Designing a nanobody against plant profilin

Target, a profilin sequence from a flowering plant (Mesangiospermae): MSWQAYVDDHLLCDIEGQHLSAAAIVGHDGSVWAQSENFPEGTGGITIKKTGMSLIIGIYDEPMTPGQCNMVVERLGDYLIEQGF

Starting nanobody (VHH): QVQLQESGGGLVQPGSSLRLSCAASGFTDYNFGMHWVRQAPGKGPEWVSSIDEDGDMINYATSVKGRFSISRDNPSKTLYLQMNSLRPEDSAVYYCAREGGSLDLGGRSGRDYRGQGTQVTVSS

Co-folded model of the target and the binder:
């Protein structure tokens, strides 16, 4: 599975009719492993989850809630940690 | 009551330096990573920098790498961002955020409390 597939299919996925507005996975050396095409203008928020080898970044807008953003980002983060990333 | 409080912003000229602080209070411990996030007028939040709980793993966004330096002082529960060679595009409200939560700029999360932020304005 490519890193872009993690962004496209696991971060930008539908959650209760909502989805993140932007997402990225960034290596600890600063390299971007994958990211969404556009980053929105808005007043929502951001979640950043650390794994052993990366940062997972999720950005949301209303009507998505902080909890929904947390769930999506932390779910992938926990999975990558479990896979050794 | 858990709080994060940012300070140290200001109005400066391009090329200037500023040092931001983020004081954490009300937390039982300080055993979590911290992040700096900024938001310019009319833009969404932008991740700037991260530091893990021990200060050993540090990350920067490409736009600030080489100019900004993140650090923390765990005894005082304080996070810092040293900003050098400031540019007009660095103008934003800067927020700190803890690892494992969301920074909600609309104020909707009780667990992921945000401070008021600190304004940095770099005038051209």
């Amino acid at each position: 599975m490519s890193w872009q597939a993690y962004v496209d299919d696991h971060l930008l996925c539908d959650i209760e009719g909502q989805h993140l507005s932007a997402a990225a996975i960034v290596g600890h050396d600063g390299s971007v492993w994958a990211q969404s095409e556009n980053f929105p203008e808005g007043t929502g928020g951001i979640t950043i989850k650390k794994t052993g080898m990366s940062l997972i970044i999720g950005i949301y807008d209303e009507p998505m809630t902080p909890g929904q953003c947390n769930m999506v980002v932390e779910r992938l983060g926990d999975y990558l940690i479990e896979q050794g990333f | 009551q858990v709080q994060l409080q940012e300070s140290g912003g200001g109005l400066v000229q391009p090329g200037s330096s500023l040092r931001l602080s983020c004081a954490a209070s009300g937390f039982t411990d300080y055993n979590f990573g911290m992040h700096w996030v900024r938001q310019a007028p009319g833009k969404g939040p932008e991740w700037v920098s991260s530091i893990d709980e021990d200060g050993d793993m540090i990350n920067y966004a490409t736009s600030v790498k080489g100019r900004f330096s993140i650090s923390r002082d765990n005894p005082s529960k304080t996070l810092y961002l040293q900003m050098n060679s400031l540019r007009p595009e660095d103008s934003a409200v800067y927020y700190c955020a803890r690892e494992g939560g969301s920074l909600d700029l609309g104020g909707r999360s009780g667990r992921d409390y945000r401070g008021q932020g600190t304004q940095v304005t770099v005038s051209s």

The site centred on the target strand from G44 to K50, which offered backbone hydrogen bonding groups, the hydrophobic I46 and I48, and the lysines K49 and K50. The binder's CDR3 ran along this strand and reached target Y60, P66 and N70. Framework residues V37, P45 and W47 covered the hydrophobic face, while CDR2 lay near target H28 and K50. Residues are numbered sequentially along each chain, not by an antibody scheme.

None of these nanobodies was made or assayed, so every structure and every effect on binding is a prediction. Each trial changed the working design, meaning the best design up to that point, and was compared with it.

1. L105T changed a CDR3 leucine whose backbone was hydrogen bonded to the backbone of target G44. Predicted affinity stayed about level, and the mutation was not kept. Threonine preserved that bond, rested against target G44 and added side-chain hydrogen bonds to the backbone of target T43 and G44. Framework contacts with target P40, G42 and I59 disappeared, which may have offset the gain.

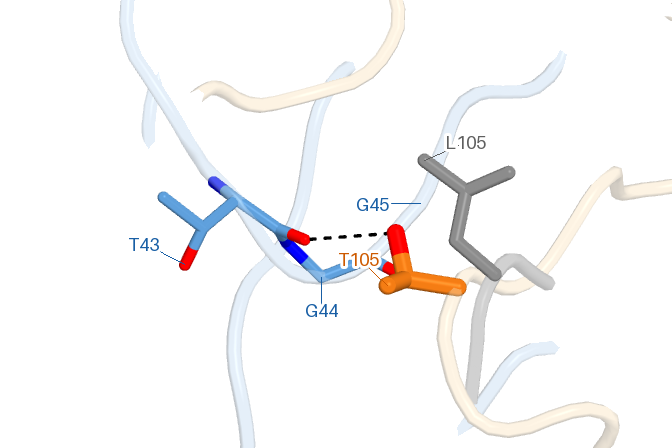
L105T beside target T43, G44 and G45, with the old side chain in gray, the new one in orange and target residues in blue. Dashes in these pictures mark polar contacts in a single prediction; a bond that most other predictions lack is treated as absent in the text.

2. R108S replaced a CDR3 arginine that lay against target E62 and P66 and hydrogen bonded to the backbone of target M64. The change was computed to be neutral, so arginine stayed. Serine made no lasting contact and some framework contacts were lost, but new ones may have compensated, including a salt bridge from binder E53 to target K50.

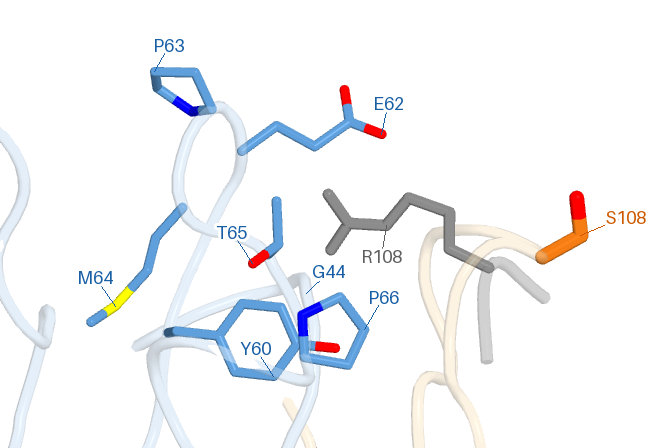
R108S with target Y60 and the stretch from E62 to P66.

3. S50M lengthened a CDR2 side chain that only grazed target I48 and L55. There was little change in predicted affinity, and serine was retained. Methionine reached target K50 and L55, and binder G100 gained a backbone bond to target I48, but binder N59 lost its contact with L55. The interface seemed to be rearranged more than improved.

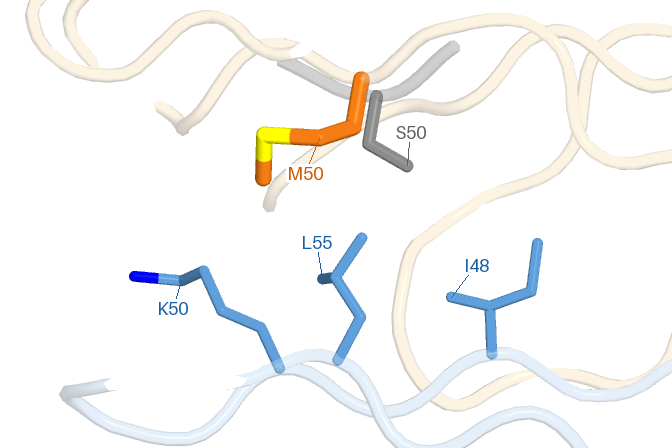
S50M near target I48, K50 and L55.

4. E99W put tryptophan in place of a CDR3 glutamate that rested on target K49 and K50 and hydrogen bonded to the K50 backbone. Predicted affinity fell, and the mutation was dropped. The variant could not be placed reliably on the target, so its contacts were unknown. A large uncharged ring was plausibly a poor substitute for an acid beside these lysines.

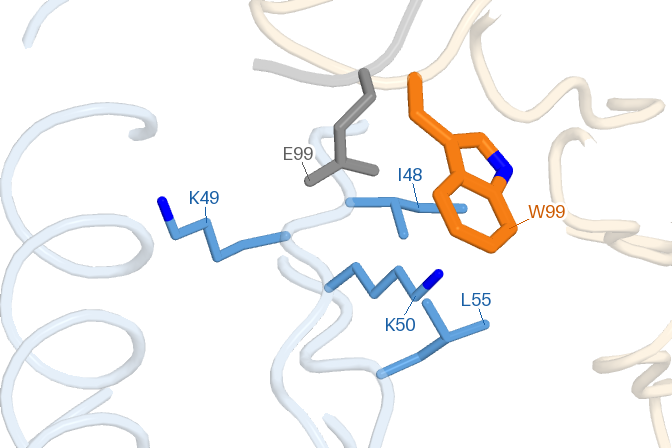
E99W with target I48, K49, K50 and L55.

5. R111D reversed the charge of a CDR3 residue at the edge of the site, in faint contact with target N70. Computed binding was essentially unchanged, and so the working design stood. Aspartate was just as marginal, although binder G106 lost its backbone bond to target T43. Charge probably mattered little at so peripheral a position.

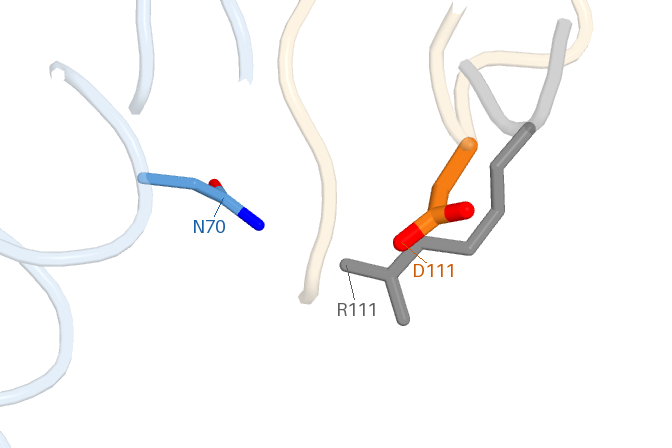
R111D next to target N70.

6. R108L returned to the arginine that touched target E62, M64 and P66. Predicted affinity neither rose nor fell appreciably, and leucine was not adopted. It kept only the contact with target P66, while hydrogen bonds from other binder residues to target P40, G42 and T43 were lost. Together with trial 2, this suggested that the starting design depended little on this arginine.

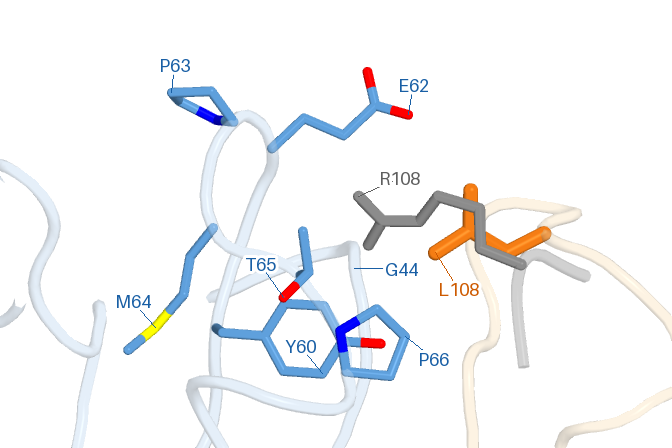
R108L with target Y60 and the stretch from E62 to P66.

7. E99D removed a methylene group from the glutamate that lay against target K49 and K50 and bonded to the K50 backbone. Predicted affinity rose sharply, and this variant became the working design. Aspartate kept those contacts and added a salt bridge to target K49. Binder H35 and G100 also gained hydrogen bonds to the backbone of target I48, while bonds to target P40, G42 and T43 were lost. The shorter acid probably placed its charge better and let the loop settle against the strand, a reading consistent with the result for bulky, neutral tryptophan.

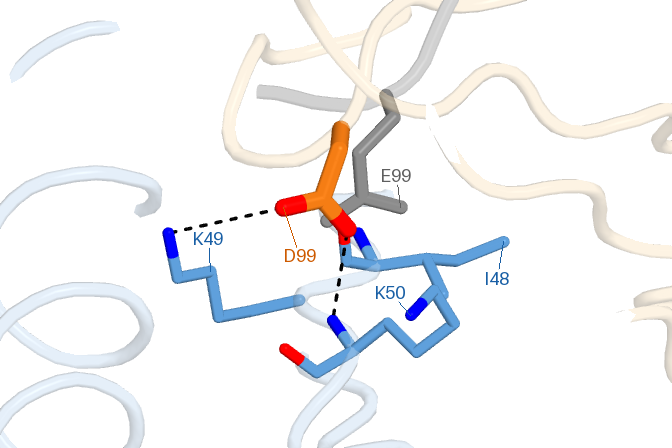
E99D beside target I48, K49 and K50.

8. L103Y altered a CDR3 leucine that met target I46 through both side-chain packing and a backbone hydrogen bond. The mutation was computed to be unfavorable and was set aside. Tyrosine held the backbone bond but lost the packing. Binder D104 also lost its hydrogen bond to target Y60 and its contact with P66, and binder H35 lost its bond to target I48. The ring apparently fitted this spot less well than leucine and disturbed its neighbours.

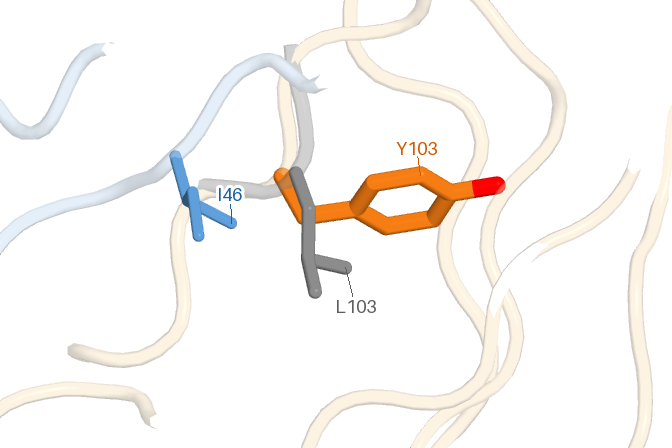
L103Y next to target I46.

9. G100D added a side chain to the CDR3 glycine whose backbone paired with that of target I48. Predicted affinity fell steeply, so glycine remained. No dependable model of the complex emerged to show why. A close backbone pairing may have left no room for a side chain, or the loop may have needed a conformation that glycine adopts most easily.

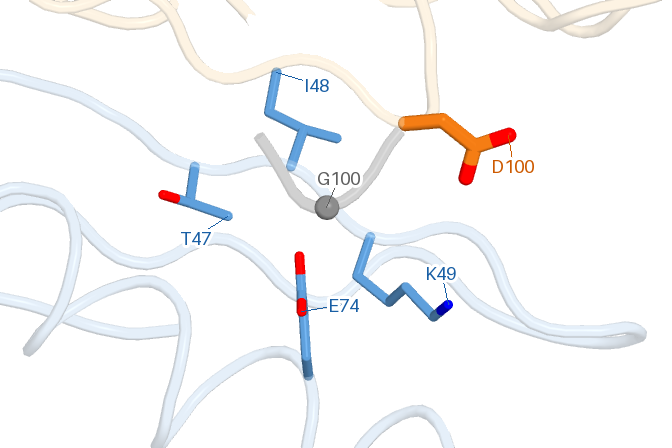
G100D with target T47, I48, K49 and E74.

10. S50P placed proline at the CDR2 serine, which now only brushed target L55. This was unfavorable in the computation and was not carried forward. Proline brushed L55 just as lightly, but binder H35 lost its hydrogen bond to the backbone of target I48. Since methionine had been tolerated earlier, size was an unlikely cause. Proline's constrained backbone and missing amide hydrogen may instead have distorted the binder's own strand.

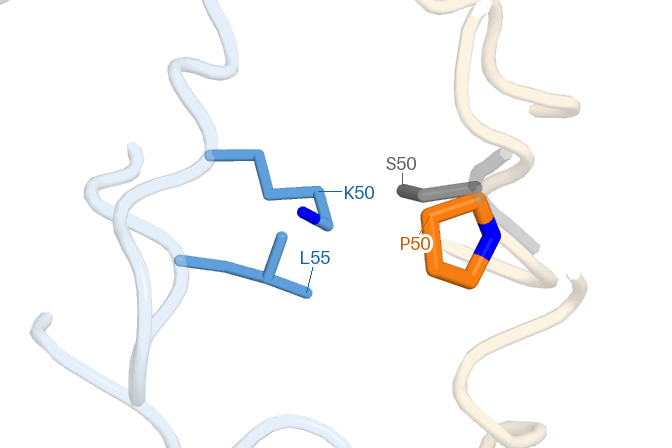
S50P near target K50 and L55.

11. N59H exchanged a CDR2 asparagine that leaned on target H28 and hydrogen bonded to its backbone. Predicted affinity held steady, and asparagine stayed. Histidine kept the packing without the hydrogen bond, suggesting that the bond contributed little in this design or that the ring made up for it.

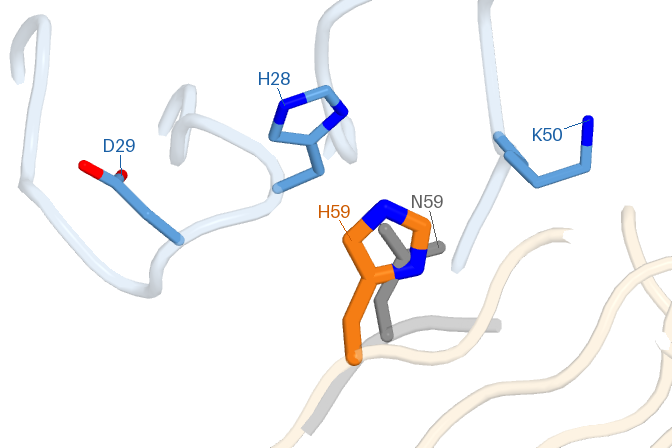
N59H with target H28, D29 and K50.

12. H35I replaced the CDR1 histidine that sat against target I48 and hydrogen bonded to its backbone. Predicted affinity fell, and the mutation was discarded. Isoleucine still touched I48 but could not form the hydrogen bond, and the salt bridge between binder D99 and target K49 vanished too. In this working design, histidine may have helped organize the polar contacts along the strand.

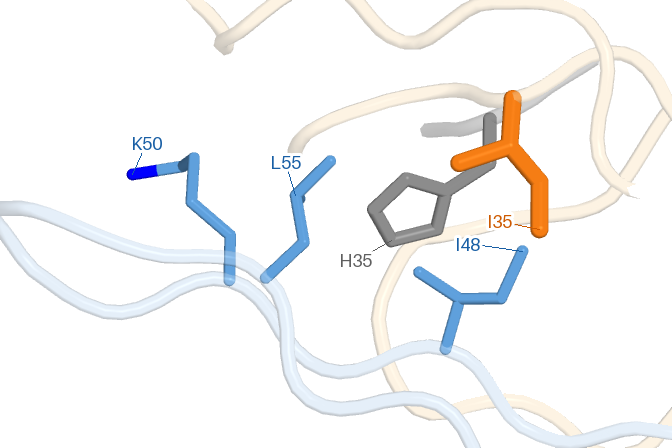
H35I beside target I48, K50 and L55.

13. H35L put leucine at the same histidine, with its packing and hydrogen bond to target I48. It too was computed to be unfavorable, leaving histidine in place. Leucine kept the packing and lost the bond, this time with no losses elsewhere. The missing hydrogen bond was thus common to both variants and a plausible cost at this stage, though side-chain shape could also have mattered.

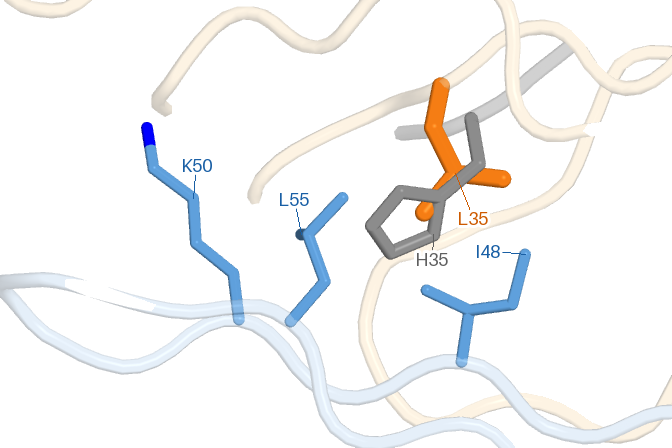
H35L beside target I48, K50 and L55.

14. M57N introduced a polar amide at a CDR2 methionine that by now only skimmed target K50 and G52. Predicted affinity rose, and the mutation joined E99D in the working design. Asparagine lay against target K50 and hydrogen bonded to it through both side chain and backbone, and binder N59 gained a bond to the same lysine. Oxygen acceptors likely suited the lysine's charged tip better than methionine had.

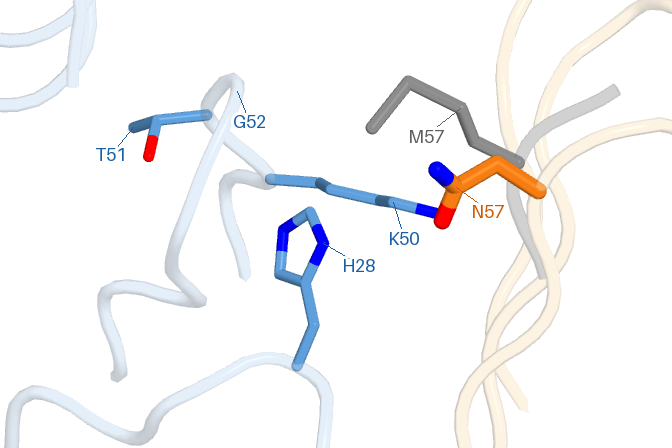
M57N with target H28, K50, T51 and G52.

15. R108Y changed the CDR3 arginine, which in this working design formed a salt bridge with target E62 as well as its earlier contacts with E62, M64 and P66. The computed effect was unfavorable, and arginine was kept. Tyrosine lay against target E62, T65 and P66 but made neither the salt bridge nor the hydrogen bond to M64. Binder N57, G100 and D104 also lost contacts. Serine and leucine had been tolerated when there was no salt bridge to lose, so either the lost charge or the ring's bulk could have been responsible.

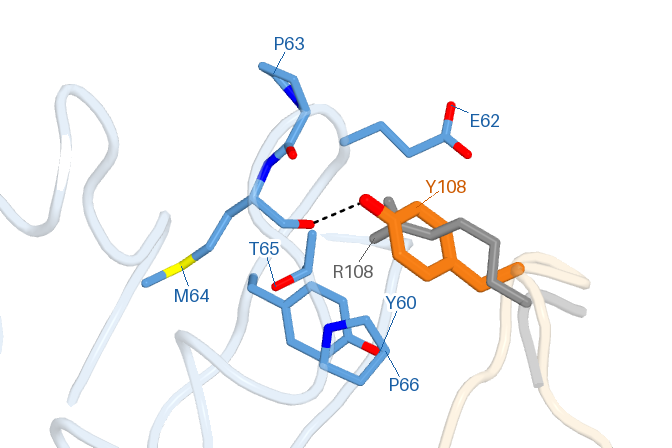
R108Y among target residues including E62, M64, T65 and P66.

16. I58P placed proline at a CDR2 isoleucine that made only glancing contact with target K50. The mutation was computed to be favorable and entered the working design. Proline had no persistent contact with the target, and neighbouring binder N57 lost its packing and side-chain hydrogen bond to K50 while keeping its backbone bond. The contacts did not explain the gain, although proline may have stiffened CDR2 in a useful shape.

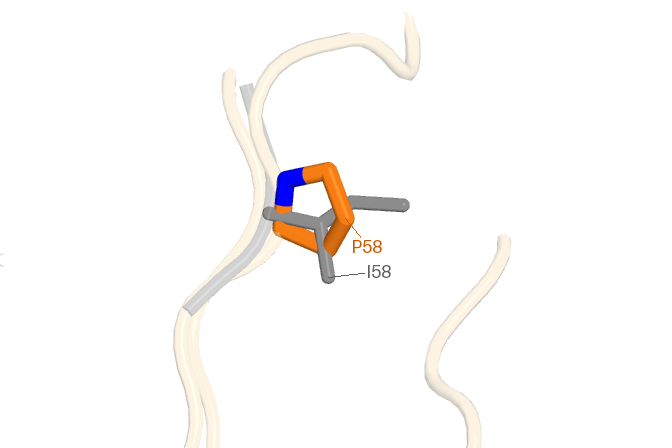
I58P, with no target residue close enough to be drawn.

17. H35V put a smaller hydrophobic residue at the histidine that still touched target I48 and bonded to its backbone. Predicted affinity was about the same, and the working design kept histidine. Valine retained the packing without the hydrogen bond, and binder N59 gained contact with target L55. The bond was therefore not indispensable. Valine's size or the intervening CDR2 mutations might have explained the contrast with isoleucine and leucine, but the trials did not separate these possibilities.

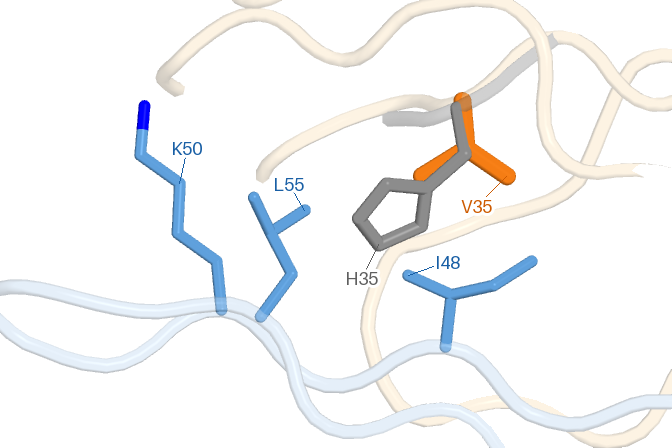
H35V beside target I48, K50 and L55.

The best design in the series carried E99D, M57N and I58P. Its predicted binding was far better than that of the starting nanobody, and its interface was modelled with confidence.

Final nanobody: QVQLQESGGGLVQPGSSLRLSCAASGFTDYNFGMHWVRQAPGKGPEWVSSIDEDGDNPNYATSVKGRFSISRDNPSKTLYLQMNSLRPEDSAVYYCARDGGSLDLGGRSGRDYRGQGTQVTVSS

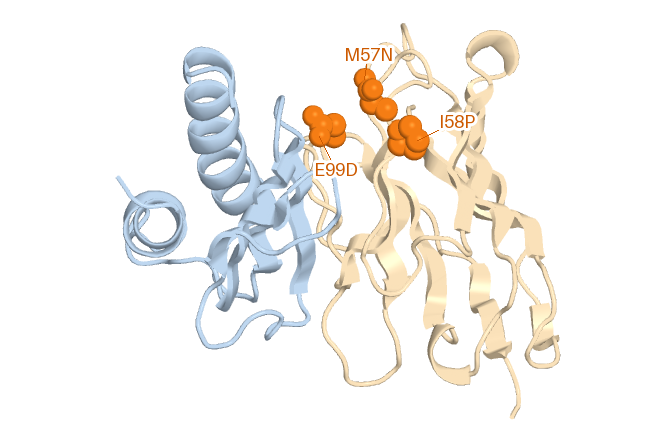
The whole final complex, with the target in pale blue, the binder in pale orange and the side chains changed by E99D, M57N and I58P as orange spheres.

Overall, the predictions favored a binder whose CDR3 followed the target strand closely, with the backbones of G100, L103 and L105 bonded to target I48, I46 and G44, respectively. The largest gain came from a short acid at binder position 99, paired with target K49. Glycine was preferred to aspartate at 100, and leucine to tyrosine at 103. Binder V37, P45 and W47 supplied hydrophobic cover for target I46, I48, L55 and I59, while binder S102 and D104 made polar contacts with target T47, Y60 and N70, though none of these binder positions was varied.

Around that core, the predictions favored polar CDR2 groups near target K50, where binder D52, N57 and N59 converged, along with proline at 58. Histidine at binder position 35 offered both packing and a hydrogen bond to target I48, although valine matched it in the final background. Arginine at 108 suited target E62 and the M64 backbone. The changes to avoid, on these predictions, were large aromatic residues at binder positions 99, 103 and 108, proline at 50, isoleucine or leucine at 35 in the background tested, and above all aspartate at 100.